Mutating a minibinder against a Rheinheimera DUF5655 domain

The surface covered by this binder is a stretch of β-strands and their flanking loops on a DUF5655 domain-containing protein from Rheinheimera. It mixes hydrophobic and aromatic side chains with many charged ones, mostly basic. The 84-residue helical binder began with its third helix across the strands and its N-terminus against a target loop. Nobody measured binding here: every structure and outcome is a computational prediction.

Target: MTPQLWQCPQCQREFSRKNQRHACGAGNSDDVIRDRPQSVVEVYQAIADFVNHLGKVETIAKDRYVLFRSVRIFIDLSIMKDVVRVAIHVGRRINHPIFIKVVDDGKQFTHVAKIGSLDELKEIEALLKEAYDFSLT

Starting binder: QELSDKEFKRLMRKIAKRILKEIKPGISEKEMIRLIKRVIKEVLAENGFGEDAREIMEEAYHILLGFLAEDDFDLKELLELINQ

Predicted complex (target, then binder):
Amino acid sequence: MTPQLWQCPQCQREFSRKNQRHACGAGNSDDVIRDRPQSVVEVYQAIADFVNHLGKVETIAKDRYVLFRSVRIFIDLSIMKDVVRVAIHVGRRINHPIFIKVVDDGKQFTHVAKIGSLDELKEIEALLKEAYDFSLT
Amino acid sequence: QELSDKEFKRLMRKIAKRILKEIKPGISEKEMIRLIKRVIKEVLAENGFGEDAREIMEEAYHILLGFLAEDDFDLKELLELINQ
């Protein structure tokens, strides 16, 4: 028997505590890409498609931010004017020139990349899966 | 009980501006992370989201982690994004 999760009736987000106070978005994810060039839209849609096929994933769209959550947030996006700024949370440091920063907060390593094309996205796809797998531990 | 998208945006703007005001040249990564966590807690508490704000703090924290840069906090890009 899996633990029962409370699902917010407004935004459909799931939490371990009933009536968990949260930033409730009943919003439309289309707003995050409004007025962005097609290159950014394509990258965002490819990331979202890839991540949503990894397993049971909650997509939390707020303003220009998109957070992907299993039982915890494992990837988040900031939809900039010309790139998607991707933060990928995993349990190890990875050395790759595509990352502009790797942050160790003692619990996870956050890898930050500015992704402006599908070719750049392919460089990090394996890490997107690793972040999802790490979030389940 | 809940934050609208507009309220979340307003809080993120307050958090970002306070972090920018308190950043000092030469701040270490550990000091930056502590500053981020403290400012999130302070701003949320000041705006009525005291002890039961864990999920909101987690969301804000992860967004802000994404704006750390090699040498500095890329807060200008964050503020630019927020003001849209």

All mutations are in the binder. Each design was built from, and compared with, the best one so far, called the working design.

1. Tyr61→Lys changed a helix 3 residue that lay against target Asp105 and hydrogen-bonded to it. Predicted binding was sharply reduced. The lysine hardly reached Asp105, and binder His62 and Leu65 lost contacts with target Gln108 and Thr110. An opposite charge was apparently no substitute for a ring that supported this stretch of the interface.

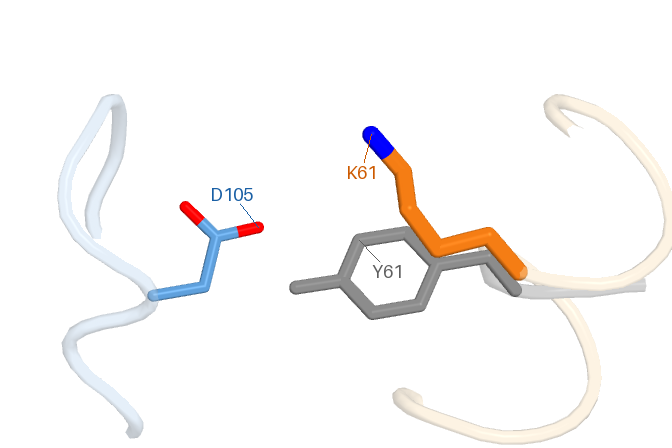
Tyr61→Lys beside target Asp105, with the old side chain in gray, the new one in orange and target residues in blue. The close-ups each come from a single predicted structure, whose polar contacts are dashed; only those that persist from model to model count as bonds in the text.

2. Leu3→Glu + Tyr61→Phe + Leu65→Glu + Phe67→Asn altered the N-terminal contact with target His22, Ala23 and Cys24, along with helix 3 contacts to target Asp105, Thr110, Ser78, Met80 and Arg85. This was expected to be a much weaker binder. It could not be placed reliably on the target. Losing so much hydrophobic surface may explain that, but no single mutation can be blamed.

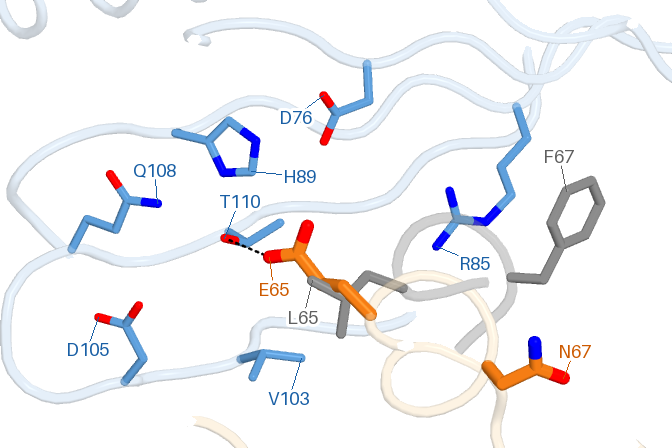
Leu65→Glu and Phe67→Asn, with target residues including Arg85, His89 and Thr110.

3. In Ile33→Val + Asp52→Arg + Leu65→Asn + Ile82→Phe, the original Ile33 touched target Asp105 and Leu65 touched target Thr110, while Asp52 and Ile82 only skimmed the surface. Predicted affinity decreased steeply. Val33 kept its contact, Arg52 found no lasting partner, Phe82 met target Tyr65, and Asn65 hydrogen-bonded to Thr110. Trading leucine packing for a polar contact was one possible cost.

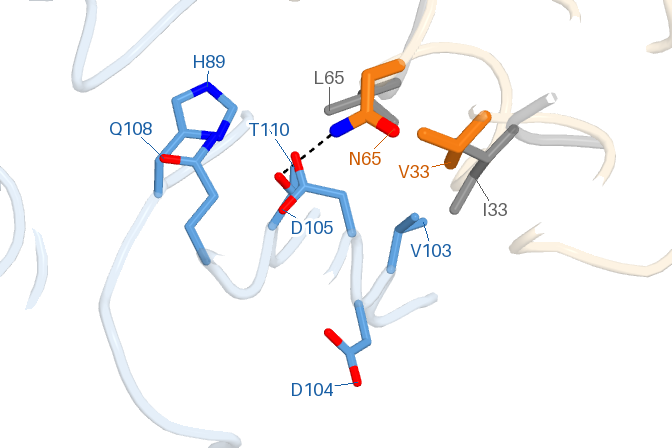
Leu65→Asn and Ile33→Val, with target residues including Val103, Asp105 and Thr110.

4. Arg54→Met + Ile56→Ala + Glu59→Arg + Leu81→Val came next. Arg54 had grazed target Arg17, Ile56 had rested on target His22, Glu59 had paired with target Arg13, and Leu81 had touched target Arg64, Tyr65 and Met80. The set was predicted to destabilize the complex severely. Ala56 lost its hold, Arg59 lost the salt bridge, and Val81 retained only Tyr65. Smaller hydrophobes and a charge reversal near basic residues could both have contributed.

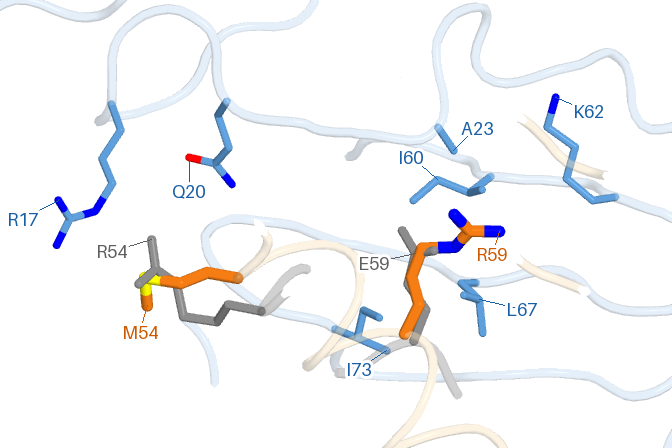
Glu59→Arg and Arg54→Met, with target residues including Arg17, Gln20, Lys62 and Leu67.

5. Tyr61→His put a smaller ring at the position that packed against and hydrogen-bonded to target Asp105. Predicted binding was reduced. Histidine kept the hydrogen bond but not the packing, and binder His62 and Leu65 again lost target Gln108 and Thr110. Tyrosine's size and shape seemed to matter beyond its ability to donate a hydrogen bond.

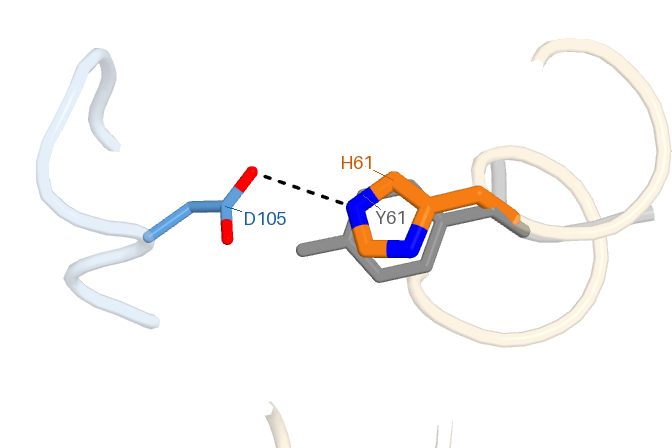
Tyr61→His next to target Asp105.

6. Glu55→Leu + Glu59→Gln + Tyr61→Leu + Leu65→Ala replaced helix 3 side chains that formed salt bridges to target Arg69 and Arg13 and touched target Asp105 and Thr110. A large decrease in predicted affinity followed. No trustworthy binding arrangement emerged, so the loss could not be traced to particular contacts.

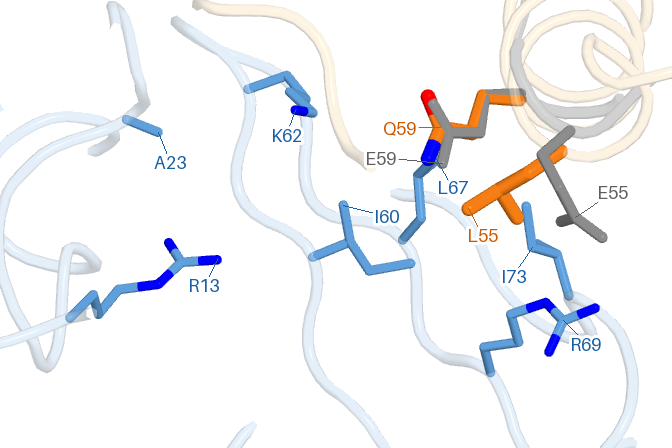
Glu59→Gln and Glu55→Leu, with target residues including Arg13, Leu67 and Arg69.

7. Phe67→Ile swapped out a helix 3 ring that sat against target Ser78, Met80 and Arg85. Predicted binding improved, and this became the working design. Ile67 leaned on target Tyr65 instead. Binder Glu59 gained a salt bridge to target Lys62 and binder Glu77 a hydrogen bond to that same tyrosine, although binder Leu78 and Leu81 lost contacts. The smaller side chain may have let the helix settle differently.

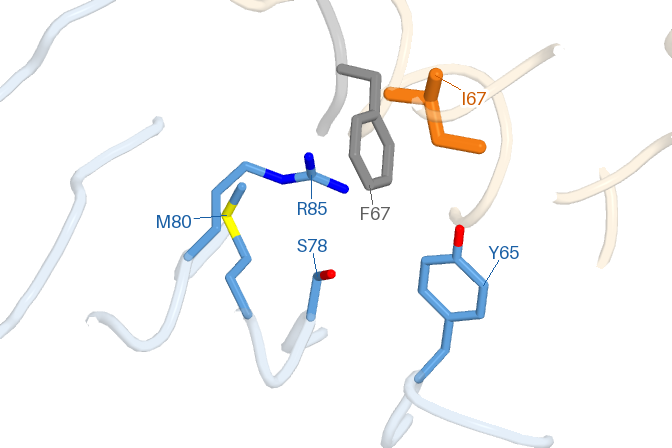
Phe67→Ile among target Tyr65, Ser78, Met80 and Arg85.

8. Glu59→Gln neutralized a residue that now bridged to target Arg13 and Lys62 and touched target Leu67. Predicted binding was essentially unchanged, and the mutation was not kept. Gln59 still touched Leu67, while binder Glu55 took over Arg13 and binder Asp5 paired with Lys62. Other acids apparently compensated, making this charge dispensable.

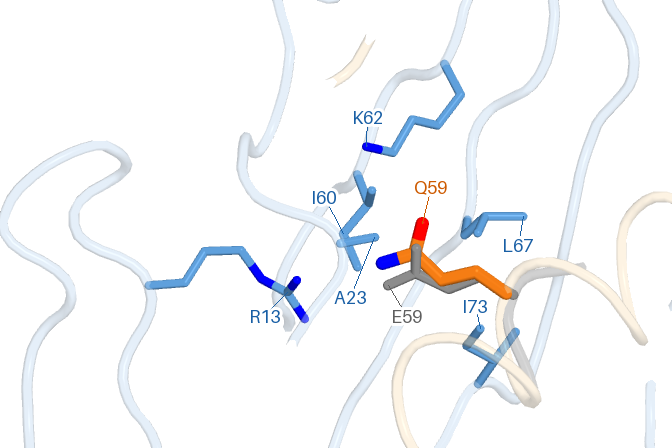
Glu59→Gln, with target residues including Arg13, Lys62 and Leu67.

9. Ile56→Val trimmed a methyl group from the helix 3 residue resting on target His22. The result was expected to be a weaker binder. Valine still touched His22, so the contacts offered no clear explanation. It may have filled the space less well or been less suited to a helix.

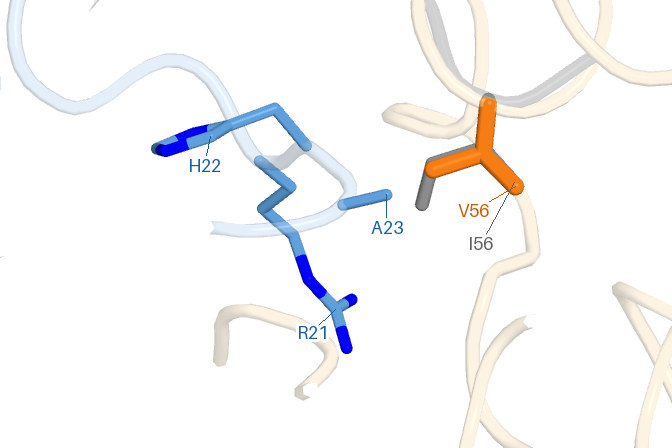
Ile56→Val beside target Arg21, His22 and Ala23.

10. Glu59→Leu + His62→Gly + Ile63→Leu + Ala69→Arg all fell in helix 3. Besides Glu59's salt bridges, the original contacts included His62 with target Ile73, His89 and Gln108, Ile63 with target Tyr65, and a faint approach of Ala69 to target Val103. Predicted affinity decreased drastically, and the binder's position became uncertain. Glycine could have both emptied a central contact and loosened the helix, though it was not tested alone.

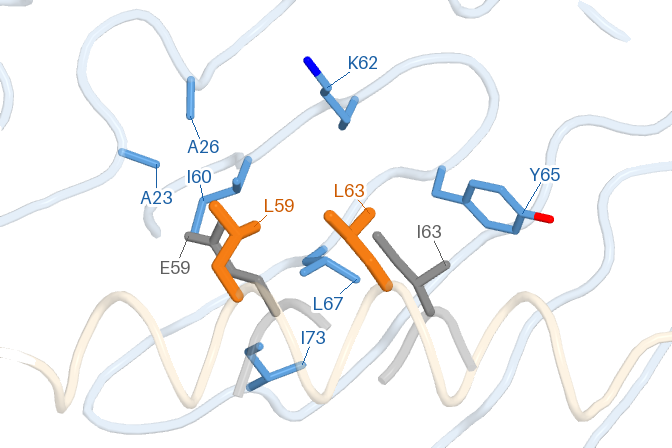
Glu59→Leu and Ile63→Leu, with target residues including Ile60, Tyr65, Leu67 and Ile73.

11. Leu81→Phe enlarged a helix 4 residue that had no persistent target contact in the working design. It was predicted to stabilize the complex and was carried forward. Phe81 reached target Tyr65, suggesting that the larger ring closed a gap and supplied aromatic packing.

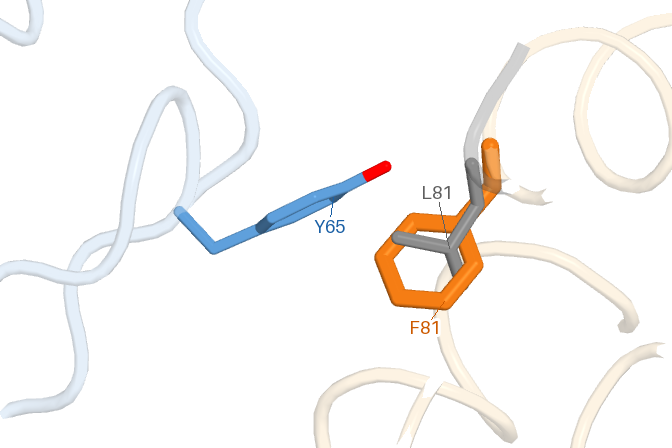
Leu81→Phe beside target Tyr65.

12. Ile56→Asp placed an acid where isoleucine lay against target Arg21 and His22. Predicted binding was greatly reduced. Asp56 only brushed Arg21, and binder Leu3 lost its backbone hydrogen bond to target Cys24. Together with the valine result, this suggested that the site needed nonpolar bulk, despite the nearby positive charge.

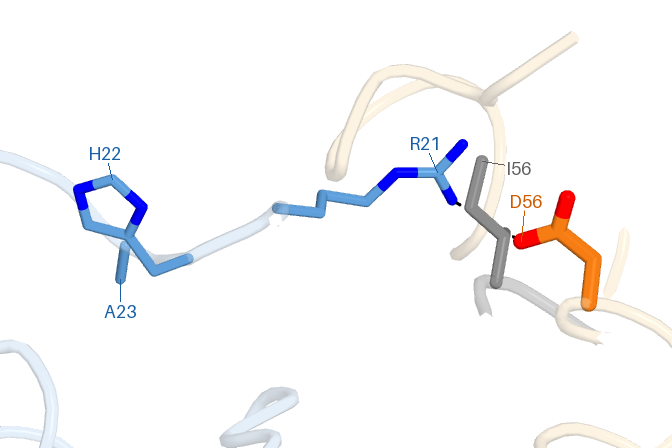
Ile56→Asp near target Arg21, His22 and Ala23.

13. Glu2→Asn + Glu55→Asp + Glu59→Met + Ile67→Tyr spanned the N-terminus and helix 3. On the target, Glu2 had touched His22 and Cys24, Glu55 had paired with Arg69, Glu59 had paired with Arg13 amid hydrophobic neighbors, and Ile67 had touched Tyr65. Predicted affinity increased, making this the working design. Asn2 hydrogen-bonded to target Lys62, Asp55 engaged target Arg13 and the Ala23 backbone, and Met59 nestled against target Ala23 and Leu67. Tyr67 hydrogen-bonded to target Tyr65 and lay against target Arg85. Letting position 55 handle the charge while 59 covered nonpolar surface plausibly helped, but the credit belongs to the set.

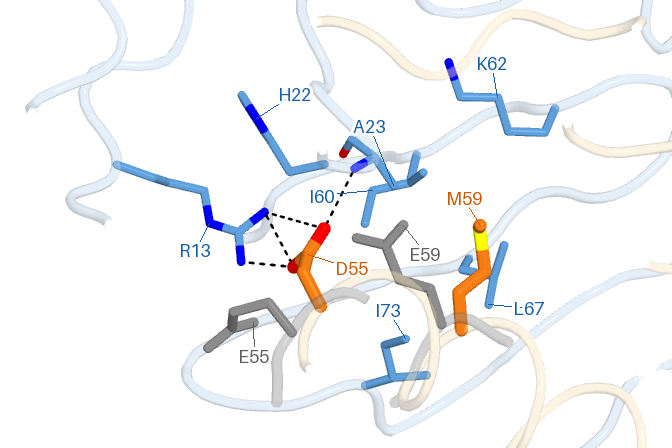
Glu59→Met and Glu55→Asp, with target residues including Arg13, His22, Ala23 and Leu67.

14. Leu65→Gln changed only the helix 3 side chain resting on target Thr110. It was predicted to destabilize the complex strongly. Glutamine hydrogen-bonded to Thr110, as asparagine had in design 3, while binder Glu29 lost its salt bridge to target Lys101 and binder Tyr67 its bond to target Tyr65. The new hydrogen bond probably could not repay the loss of hydrophobic packing.

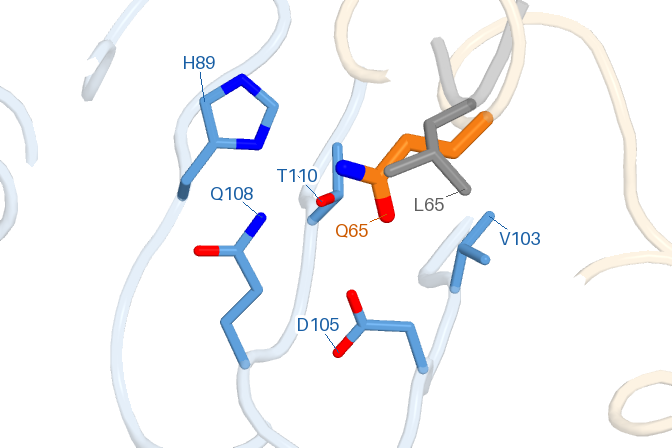
Leu65→Gln, with target residues including His89, Val103 and Thr110.

15. Asn47→Asp added a charge to a helix 2 position in marginal contact with target Arg21. Predicted binding stayed about level, so the working design stood. Aspartate remained just as peripheral, presumably too distant for a useful salt bridge.

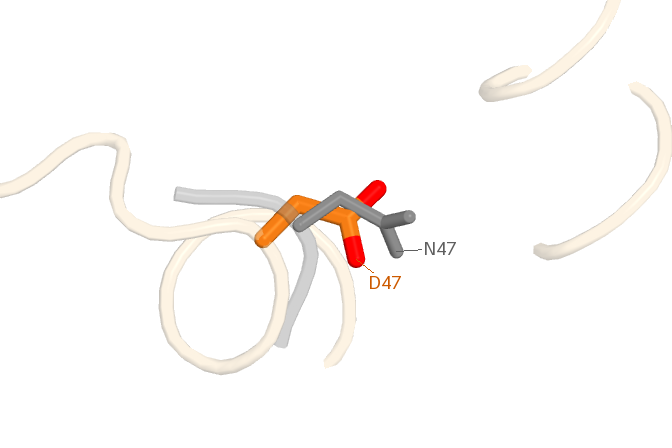
Asn47→Asp, with no target residue near enough to be drawn.

16. Asn2→Leu replaced an N-terminal side chain that hydrogen-bonded to target Lys62. Predicted affinity hardly moved, and asparagine was retained. Leucine lay against target Gln10 and Cys24 instead, suggesting that this loop position could exchange one kind of contact for another.

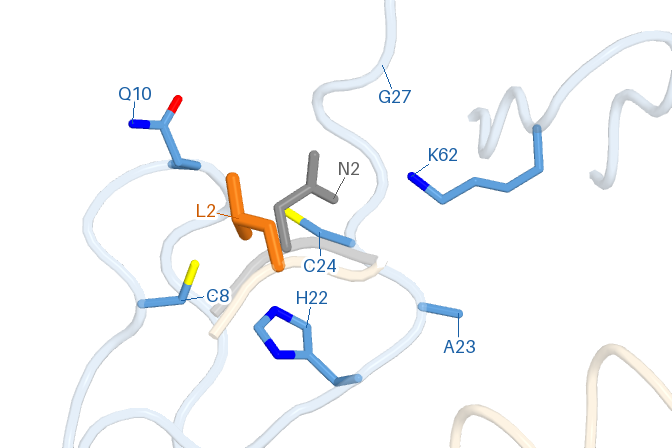
Asn2→Leu, with target residues including Gln10, Cys24 and Lys62.

17. Glu29→Asp + Phe49→Tyr + Tyr61→Trp + Phe81→Trp kept each residue in its chemical family. On the target, Glu29 had engaged Lys101 and Val103, Phe49 had touched Arg21, Tyr61 had bonded to Asp105, and Phe81 had spread across Arg64, Tyr65 and Ser78 through Met80. This was expected to be a weaker binder. Asp29 kept only its salt bridge, Tyr49 disengaged, Trp61 touched Asp105 without the hydrogen bond, and Trp81 held only Arg64 and Tyr65. Several small mismatches in shape may have added up.

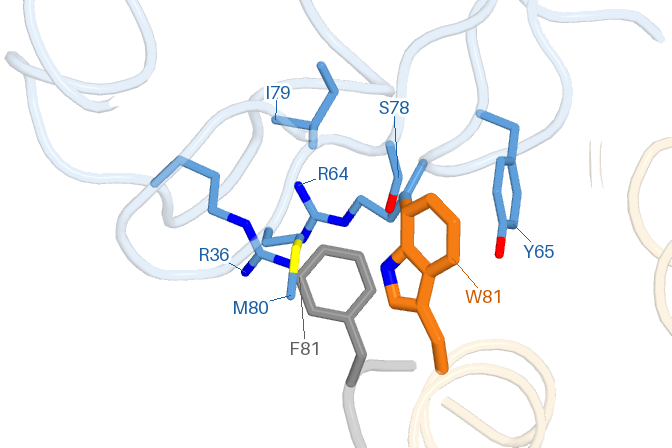
Phe81→Trp, with target residues including Arg64, Tyr65, Ser78 and Met80.

18. Asp5→Gln + Glu7→Ile + Ile56→Lys + Tyr67→Leu involved helices 1 and 3. On the target, Asp5 had contacted Ser29, Lys62 and Asp63, Glu7 had paired with Arg21, Ile56 had lightly touched Ala23, and Tyr67 had engaged Tyr65 and Arg85. Predicted binding was heavily reduced. Gln5 bonded to the target Ala61 backbone, but Ile7 and Lys56 had no stable partners and Leu67 scarcely reached Arg85. Several N-terminal hydrogen bonds also vanished, so the damage was probably shared.

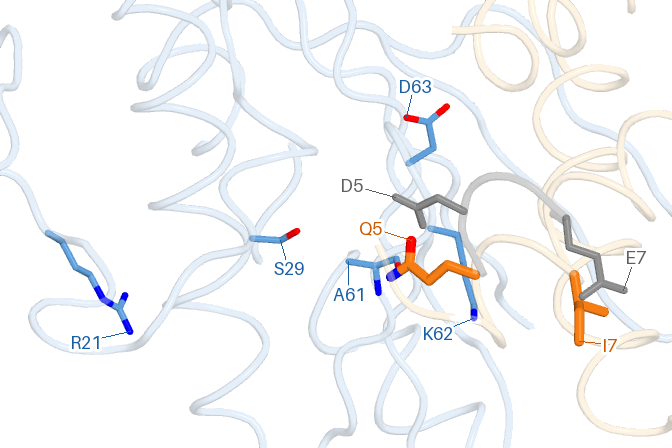
Asp5→Gln and Glu7→Ile, with target residues including Arg21, Ser29, Lys62 and Asp63.

Design 13 was the best overall, with a confidently modelled interface and far better predicted binding than the start. Its net changes were Glu2→Asn + Glu55→Asp + Glu59→Met + Phe67→Tyr + Leu81→Phe.

Final binder: QNLSDKEFKRLMRKIAKRILKEIKPGISEKEMIRLIKRVIKEVLAENGFGEDARDIMEMAYHILLGYLAEDDFDLKELLEFINQ

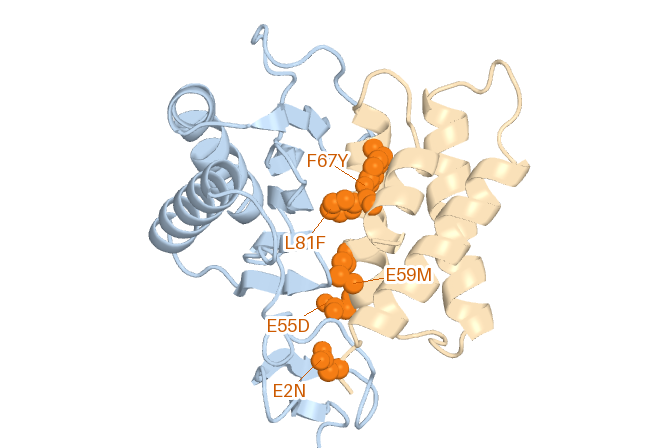
The final complex, with the target in pale blue, the binder in pale orange and side chains that differ from the start as orange spheres.

For this target, the predictions favor a well-fitted helix 3. The clearest preferences, from single mutations, were binder Tyr61 at target Asp105, binder Leu65 at target Thr110, binder Ile56 near the target's Arg21 to Ala23 loop, and, on helix 4, binder Phe81 at target Tyr65. At binder position 67, isoleucine was favored over phenylalanine, and tyrosine featured in the best combination.

That combination also placed binder Met59 and Ile63 against target Leu67, and binder His62 among target Ile73, His89 and Gln108. Binder acids at 7, 29, 55, 58 and 70 met the target's arginines and lysines, though their individual value was not established. Binder positions 2 and 47 tolerated the single swaps tried, and 59 did not need its charge.

The predictions argue against shrinking or charging binder position 56, making 65 polar, or replacing Tyr61 with lysine or histidine. At those sites, a nearby opposite charge or an available hydrogen bond did not make up for the side chain that fitted.